Student: The target is an AsnC/Lrp ligand-binding-domain protein from a Lokiarchaeota archaeon, and the binder is an antibody Fv.

Target: MTVKALIFCKIFHSSTKRVVEQFNQISEIRKVFSLTGDYDILCEVQVENTEMLYKVFSEKIDPIEGIAKTNTHVIMKSWEK

Starting design: VH: QVQLQQWGAGLLKPSETLSLTCAVYGGSLSGRLWSWIRQPPGKGLEWIGEIDHSGDTNYNPSLKSRVTMSVDTSKNQFSLKVSSVTAADTAVYFCARLGSSPVAIDVWGKGTTVTVSS VL: QSVLTQPPSASGTPGQRVSISCSGSSSIIRDHDVWWYQQLPGTAPKLLIFNDSMRPSGVPDRFSGSKSGTSASLAISGLRSEDEADYYCAADLISEDLIVFGTGTKVTVL

Predicted starting complex, target first:
Amino acid sequence: MTVKALIFCKIFHSSTKRVVEQFNQISEIRKVFSLTGDYDILCEVQVENTEMLYKVFSEKIDPIEGIAKTNTHVIMKSWEK
Amino acid sequence: QVQLQQWGAGLLKPSETLSLTCAVYGGSLSGRLWSWIRQPPGKGLEWIGEIDHSGDTNYNPSLKSRVTMSVDTSKNQFSLKVSSVTAADTAVYFCARLGSSPVAIDVWGKGTTVTVSS
Amino acid sequence: QSVLTQPPSASGTPGQRVSISCSGSSSIIRDHDVWWYQQLPGTAPKLLIFNDSMRPSGVPDRFSGSKSGTSASLAISGLRSEDEADYYCAADLISEDLIVFGTGTKVTVL
């Protein structure tokens, strides 16, 4: 089964465009949102399992310069219209 | 692979200023947060603060009045100063990198022992 | 103000399971990602667990993390002599721009 997660990102000043462009190269990142409030960007990620989630973090997201911090929530259940 | 090398004076007298430097190899200061953490002998870890490449800092409130961190982007280094030291500042001091995804302190220097004479 | 409290020690014999608790005010553990670190004697800490329960590559699956309400826990199953170390929980209190380490637990293998 697949794992979905929401990644809230704080982005360093003036880095948002470059970071979003790099997010768009990552196939596991399904949606990218610009936010108001304490976080700047929200990503929805979909992977096959939690081991793959860690690999996306460590190999694809963490190398992106300009992301100061992230806060990740694994989606347990969703309801859609 | 990011690697951290750290150095500074290891023996101080009370009231002196502790000064430590950390050099970053295999990566740039920009795009990350960089930390100092200390550990008194036989005691736990205490986060001192963090700094980014532009020099913006966050300090542990318990130490904020005595701590100054700085960066030298031309040398790819960041530094710690702790003023007015006492024996309570005797500790091993670590520099470290904050990973951004996942957020965690994930790369540590080897530590520098600082002793403040009583 | 912000404190993460751990038992000062824990022990077990080889092959046993040892659990280490980490507790703070109700909002710290509930609202923030919990990290766990192993510190072998004379070395820098090493990340064992991040995001409450996830393991970095290279960390054996006998180390597991969990969180319930205001408490987090690290469990070491199949205890080995090389697991004798100090263990720290930690949290990044992002809204306060503060990182807090737990008080530390010395694990002894009998």

Where do they meet?

Tutor: The site spans helix residues Y54, F57 and D62, the strand from A68 to V74, and loops holding F12 and E65 to I67. Numbering is sequential along each chain; antibody residues are marked heavy or light, and all others are the target's. Every structure and outcome here is computed, not measured.

Student: The first step is heavy S100->V with light P56->I. The serine hydrogen-bonds with D62, I67 and T70, while the proline grazes Y54. What happens?

Tutor: Predicted affinity falls, so the start remains the working design. No reliable pose emerges, leaving no contacts to explain why.

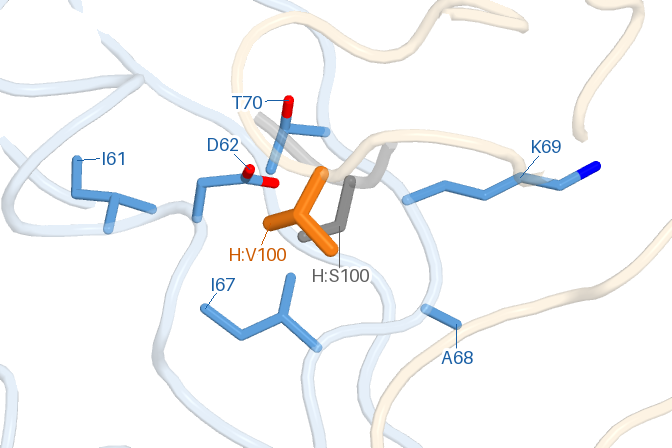
Heavy S100->V, with the old side chain gray, the new one orange and target residues including D62, I67 and T70 blue. Only one of the repeated predictions is pictured each time, with dashes for its possible hydrogen bonds; some don't hold up in repeat predictions, and the text doesn't count them.

Student: What about heavy R32->Y with heavy S101->W? The arginine salt-bridges D62; the serine rests against I61 and T70, its backbone bonding to D62.

Tutor: The pair is expected to hurt and is dropped. The pose is too uncertain to read, though tyrosine cannot supply that salt bridge.

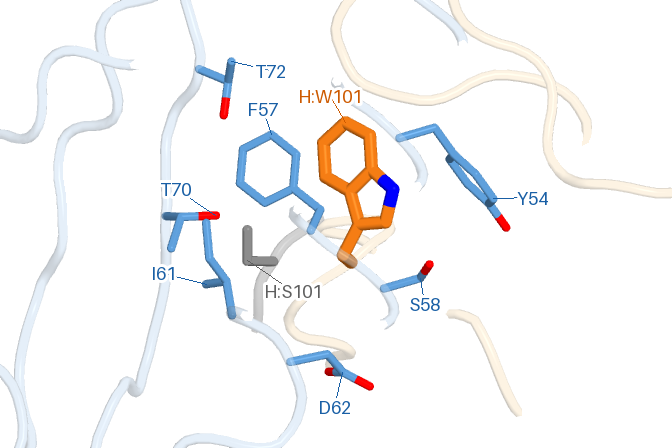
Heavy S101->W near target F57, I61 and D62.

Student: And heavy V103->N with light M54->F? The valine lies against K69 and T70, the methionine against L53.

Tutor: Predicted affinity rises sharply, making this the working design. Heavy N103 keeps its packing and hydrogen-bonds to the T70 backbone, while light F54 covers T50, L53 and V74. A polar partner for the strand and broader nonpolar contact may both contribute, although heavy S100 loses some bonds.

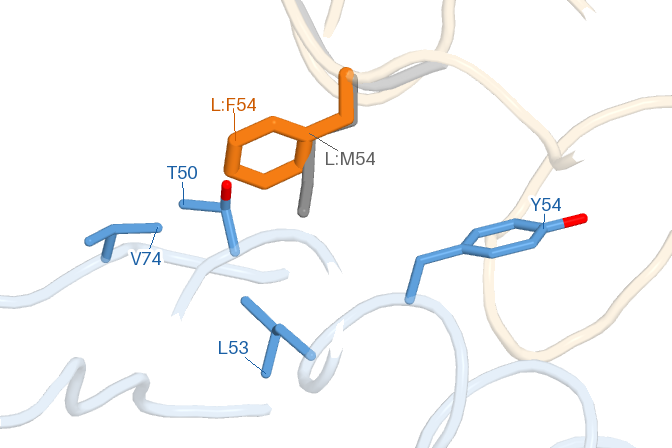
Light M54->F among target T50, L53, Y54 and V74.

Student: Next are heavy R32->K and heavy S101->H. Both old residues bond to D62, and the serine now touches F57 and I61.

Tutor: This is predicted to bind far worse. The histidine contacts F57, S58 and D62, but the lysine leaves D62, and heavy R97 loses its own salt bridge there. Keeping the charge apparently does not guarantee keeping the network.

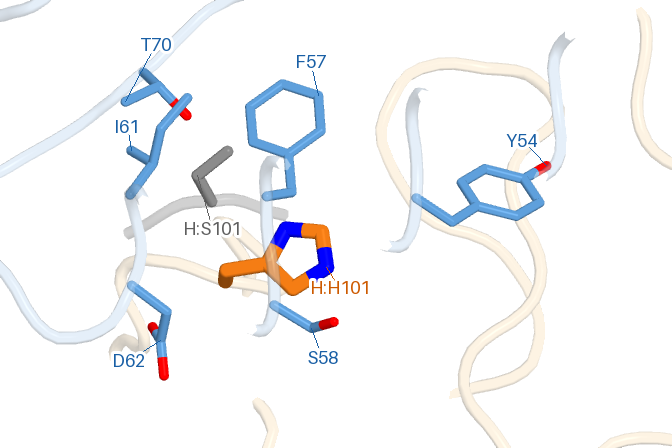
Heavy S101->H beside target F57, S58 and D62.

Student: How about heavy R32->M with light D33->T? The arginine pairs with D62, and the aspartate skims N71 and T72.

Tutor: Predicted affinity falls steeply. The methionine only brushes F12, and heavy R97 and heavy S100 also release D62. The threonine stays peripheral, so the lost charge pairing is the likelier cause.

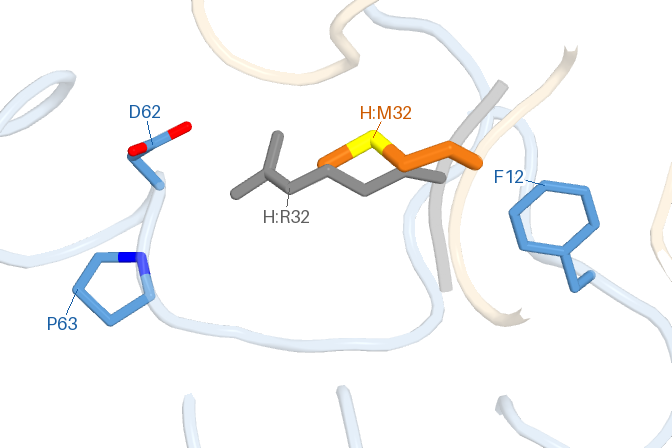
Heavy R32->M with target F12, D62 and P63.

Student: Take heavy S101->Y with heavy P102->I. The serine meets F57, I61 and D62; the proline sits on Y54.

Tutor: They are expected to hurt badly. The tyrosine reaches Y54 and F57, but the isoleucine finds no lasting contact. The pose shifts and bonds to D62 break, suggesting the ring is too bulky here.

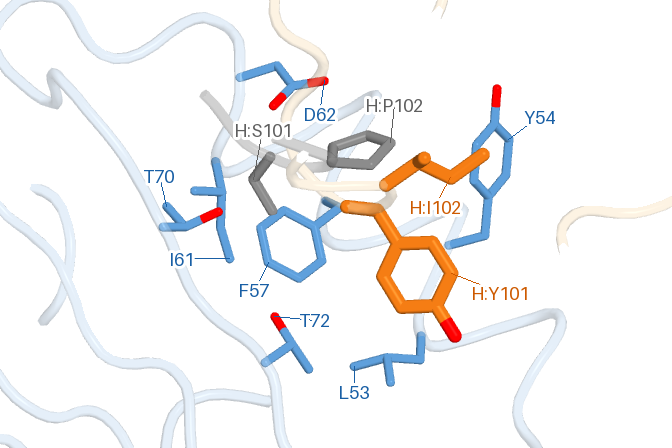
Heavy S101->Y and heavy P102->I near target Y54, F57 and D62.

Student: What of heavy G31->E with light I94->Y? The glycine hovers near F12 and the E65 loop, while the isoleucine contacts K10 and K69.

Tutor: That design is predicted to bind much worse. The tyrosine gains hydrogen bonds with K10 and Y39, but the glutamate lies against E65 and contacts with D62 thin out. Repulsion between the glutamates may contribute.

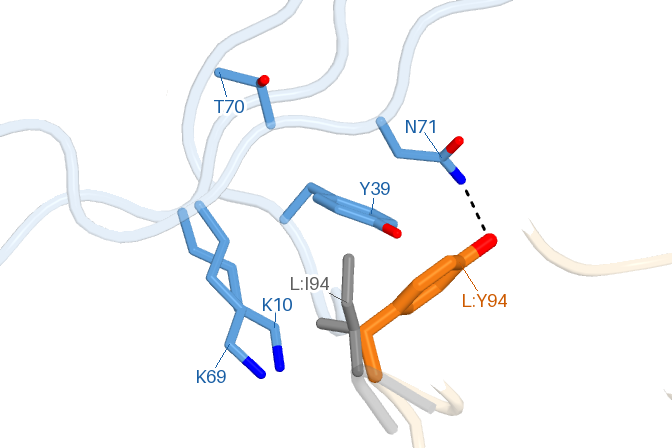
Light I94->Y among target K10, Y39 and N71.

Student: Then comes heavy S100->D with light P56->S. The serine bonds to D62 and T70, and the proline now leans on Y54.

Tutor: Predicted affinity falls a long way. Heavy D100 puts a negative charge beside D62, and light S56 hardly reaches Y54. Repulsion and lost packing are both plausible costs.

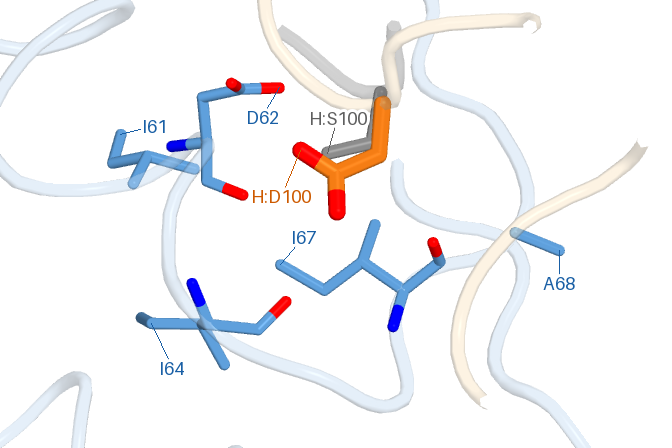
Heavy S100->D beside target D62 and I67.

Student: And heavy S101->N with light F50->Y? The serine touches F57, I61 and D62; the framework phenylalanine rests on Y54.

Tutor: These are expected to hurt greatly. The asparagine keeps the packing but loses the backbone bond to D62, and the tyrosine largely withdraws from Y54. The hold on the helix probably loosens.

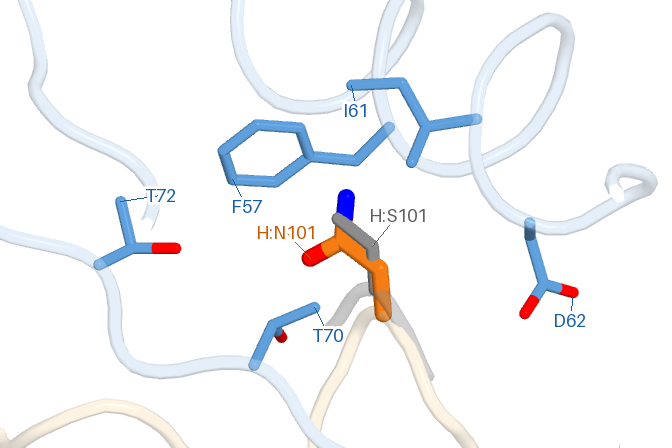
Heavy S101->N near target F57, I61 and D62.

Student: Consider light D33->S with light R55->A. The aspartate only grazes N71 and T72, and the arginine Y54.

Tutor: Predicted affinity is about unchanged, so the working design from step three stays. The serine has no stable contact and the alanine still skims Y54, suggesting neither old side chain contributes much.

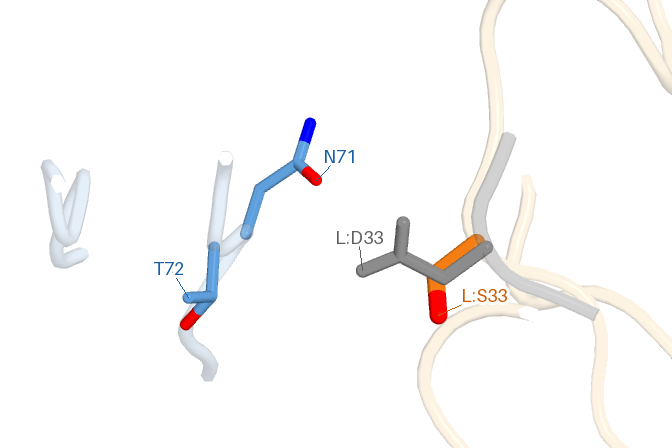
Light D33->S beside target N71 and T72.

Student: What about heavy L98->R with light R55->Y? The leucine lies along K69, while the arginine brushes Y54.

Tutor: There is a large fall in predicted affinity. Heavy R98 brings positive charge close to K69, which swaps its salt bridge from light D92 to light D97. The tyrosine remains marginal, so repulsion seems the better explanation.

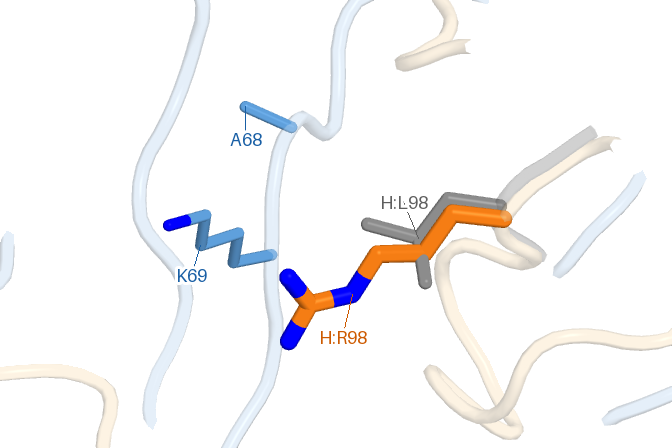
Heavy L98->R beside target A68 and K69.

Student: Next, heavy D52->Y with heavy S101->F. The aspartate touches F12, and the serine F57, I61 and D62.

Tutor: This is predicted to bind worse. The tyrosine bonds to the G66 and I67 backbone, and the phenylalanine reaches L53, Y54, F57 and T72. But the pose moves and bonds to D62 are lost, which apparently outweighs those gains.

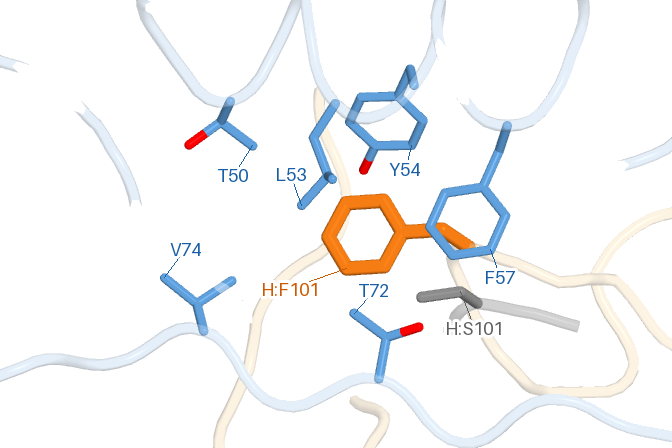
Heavy S101->F near target L53, Y54, F57 and T72, with the old binder overlaid on the new pose.

Student: And heavy N103->P with light D33->N? The old asparagine contacts K69 and bonds to the T70 backbone; the aspartate skims N71 and T72.

Tutor: Predicted affinity falls, and neither edit is kept. Light N33 gains a hydrogen bond to the T72 backbone, but proline cannot donate one to T70, and contacts with D62 diminish. Those losses may mask a useful gain.

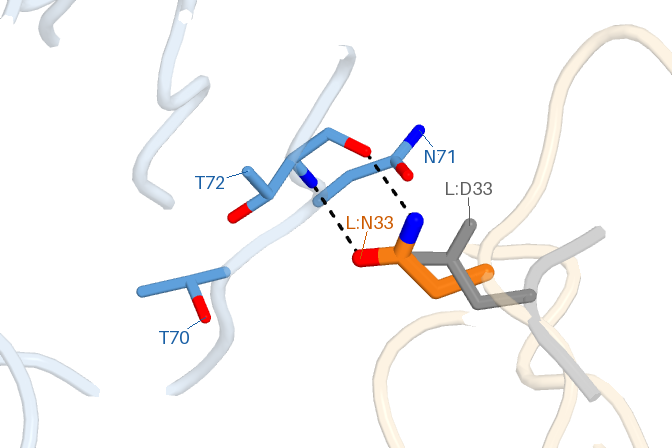
Light D33->N along target T70, N71 and T72.

Student: How about heavy S101->G with heavy P102->L? The serine still meets F57, I61 and D62, and the proline Y54.

Tutor: The pair is expected to help and joins the working design. Glycine retains the backbone bond to D62, while leucine covers both Y54 and F57. Unlike larger residues at heavy 101, glycine may let the loop stay seated while its neighbour supplies the nonpolar packing.

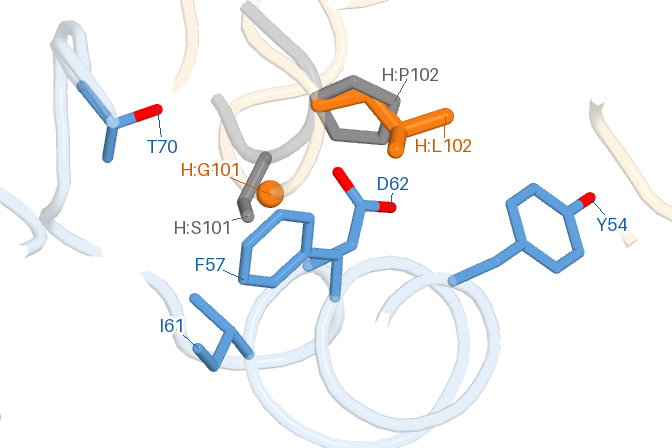
Heavy S101->G and heavy P102->L beside target Y54, F57 and D62.

Student: Take heavy S100->Y with light I94->D. The serine sits against I67, its backbone bonding to D62 and T70; the isoleucine touches K10 and K69.

Tutor: Predicted affinity falls heavily. Without a dependable pose, crowding by the tyrosine is only a guess.

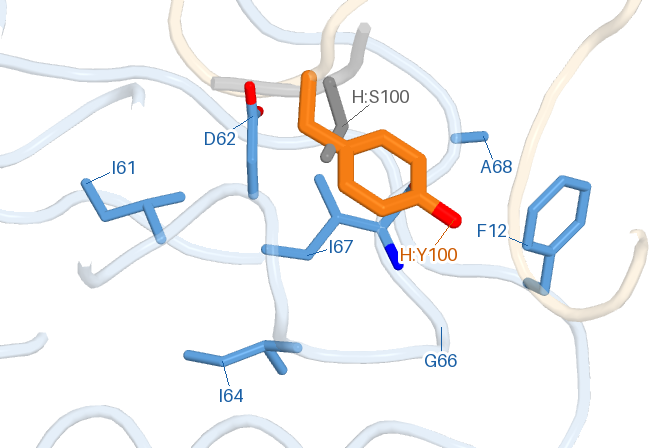
Heavy S100->Y among target D62, I64 and I67.

Student: What of heavy R32->K with heavy G101->F? Both old residues bond to D62.

Tutor: The result is predicted to bind far worse. Lysine keeps the salt bridge this time, while phenylalanine contacts Y54, S58 and D62 but loses the backbone bond. Heavy L102 also leaves Y54, again suggesting that bulk at heavy 101 interferes.

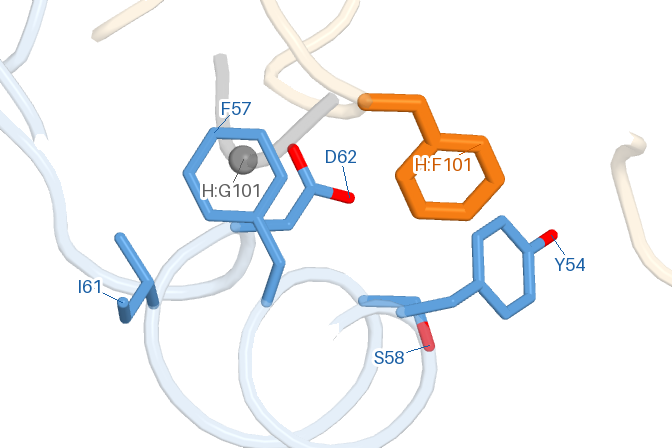
Heavy G101->F near target Y54, S58 and D62.

Student: And heavy G31->L with light D33->N? The glycine now shares a backbone hydrogen bond with G66, and the aspartate grazes N71 and T72.

Tutor: Predicted affinity rises, and both edits are kept. The leucine nestles against F12, E65 and G66, probably suiting that patch better than the earlier glutamate. Light N33 again bonds to the T72 backbone, now with heavy N103 intact. Either edit or both could be responsible.

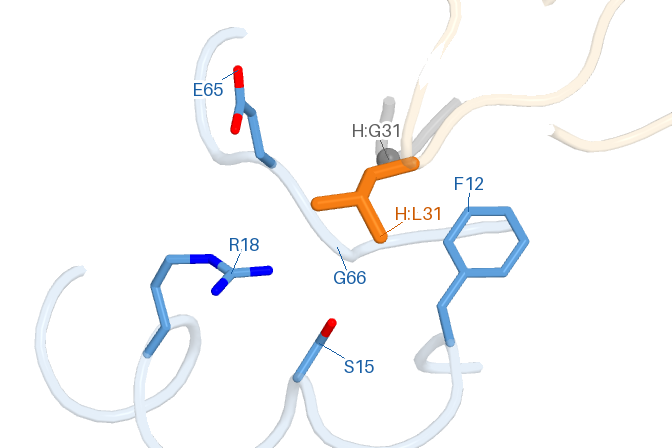
Heavy G31->L beside target F12, E65 and G66.

Student: Which design is best overall?

Tutor: This one, which is predicted to bind far better than the start and has a confidently modelled interface. It carries heavy G31->L, heavy S101->G, heavy P102->L, heavy V103->N, light D33->N and light M54->F.

Final design: VH: QVQLQQWGAGLLKPSETLSLTCAVYGGSLSLRLWSWIRQPPGKGLEWIGEIDHSGDTNYNPSLKSRVTMSVDTSKNQFSLKVSSVTAADTAVYFCARLGSGLNAIDVWGKGTTVTVSS VL: QSVLTQPPSASGTPGQRVSISCSGSSSIIRDHNVWWYQQLPGTAPKLLIFNDSFRPSGVPDRFSGSKSGTSASLAISGLRSEDEADYYCAADLISEDLIVFGTGTKVTVL

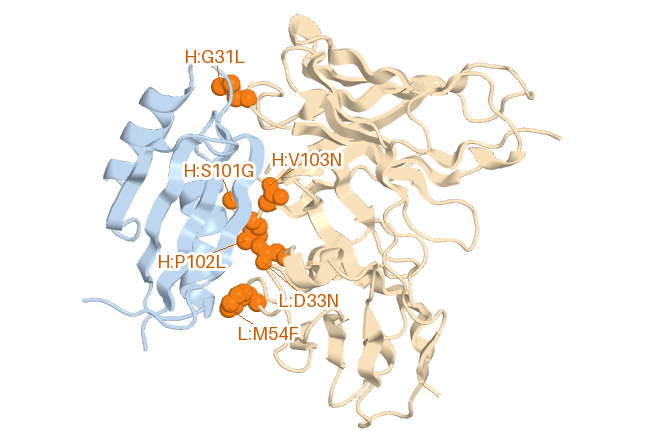
The final complex, with the target pale blue, the binder pale orange and side chains that differ from the start as orange spheres.

Student: So what does this target want from a binder?

Tutor: The predictions favor satisfying its charges first. D62 takes salt bridges from heavy R32 and heavy R97, plus backbone bonds from small residues at heavy 100 and heavy 101. K69 takes the acids heavy E50 and light D92, with nonpolar heavy L98 alongside.

Around these, they favor neutral hydrogen-bond donors at heavy 103 and light 33 for the strand backbone at T70 and T72. Hydrophobic side chains fill out the site: heavy L31 on F12, heavy L102 and light F50 on Y54 and F57, and light F54 on T50 and V74.

Because the edits come in pairs, individual contributions remain inferences. Still, the predictions argue against bulk at heavy 100 or heavy 101, like charges beside D62, E65 or K69, and new contacts bought at the expense of the D62 network.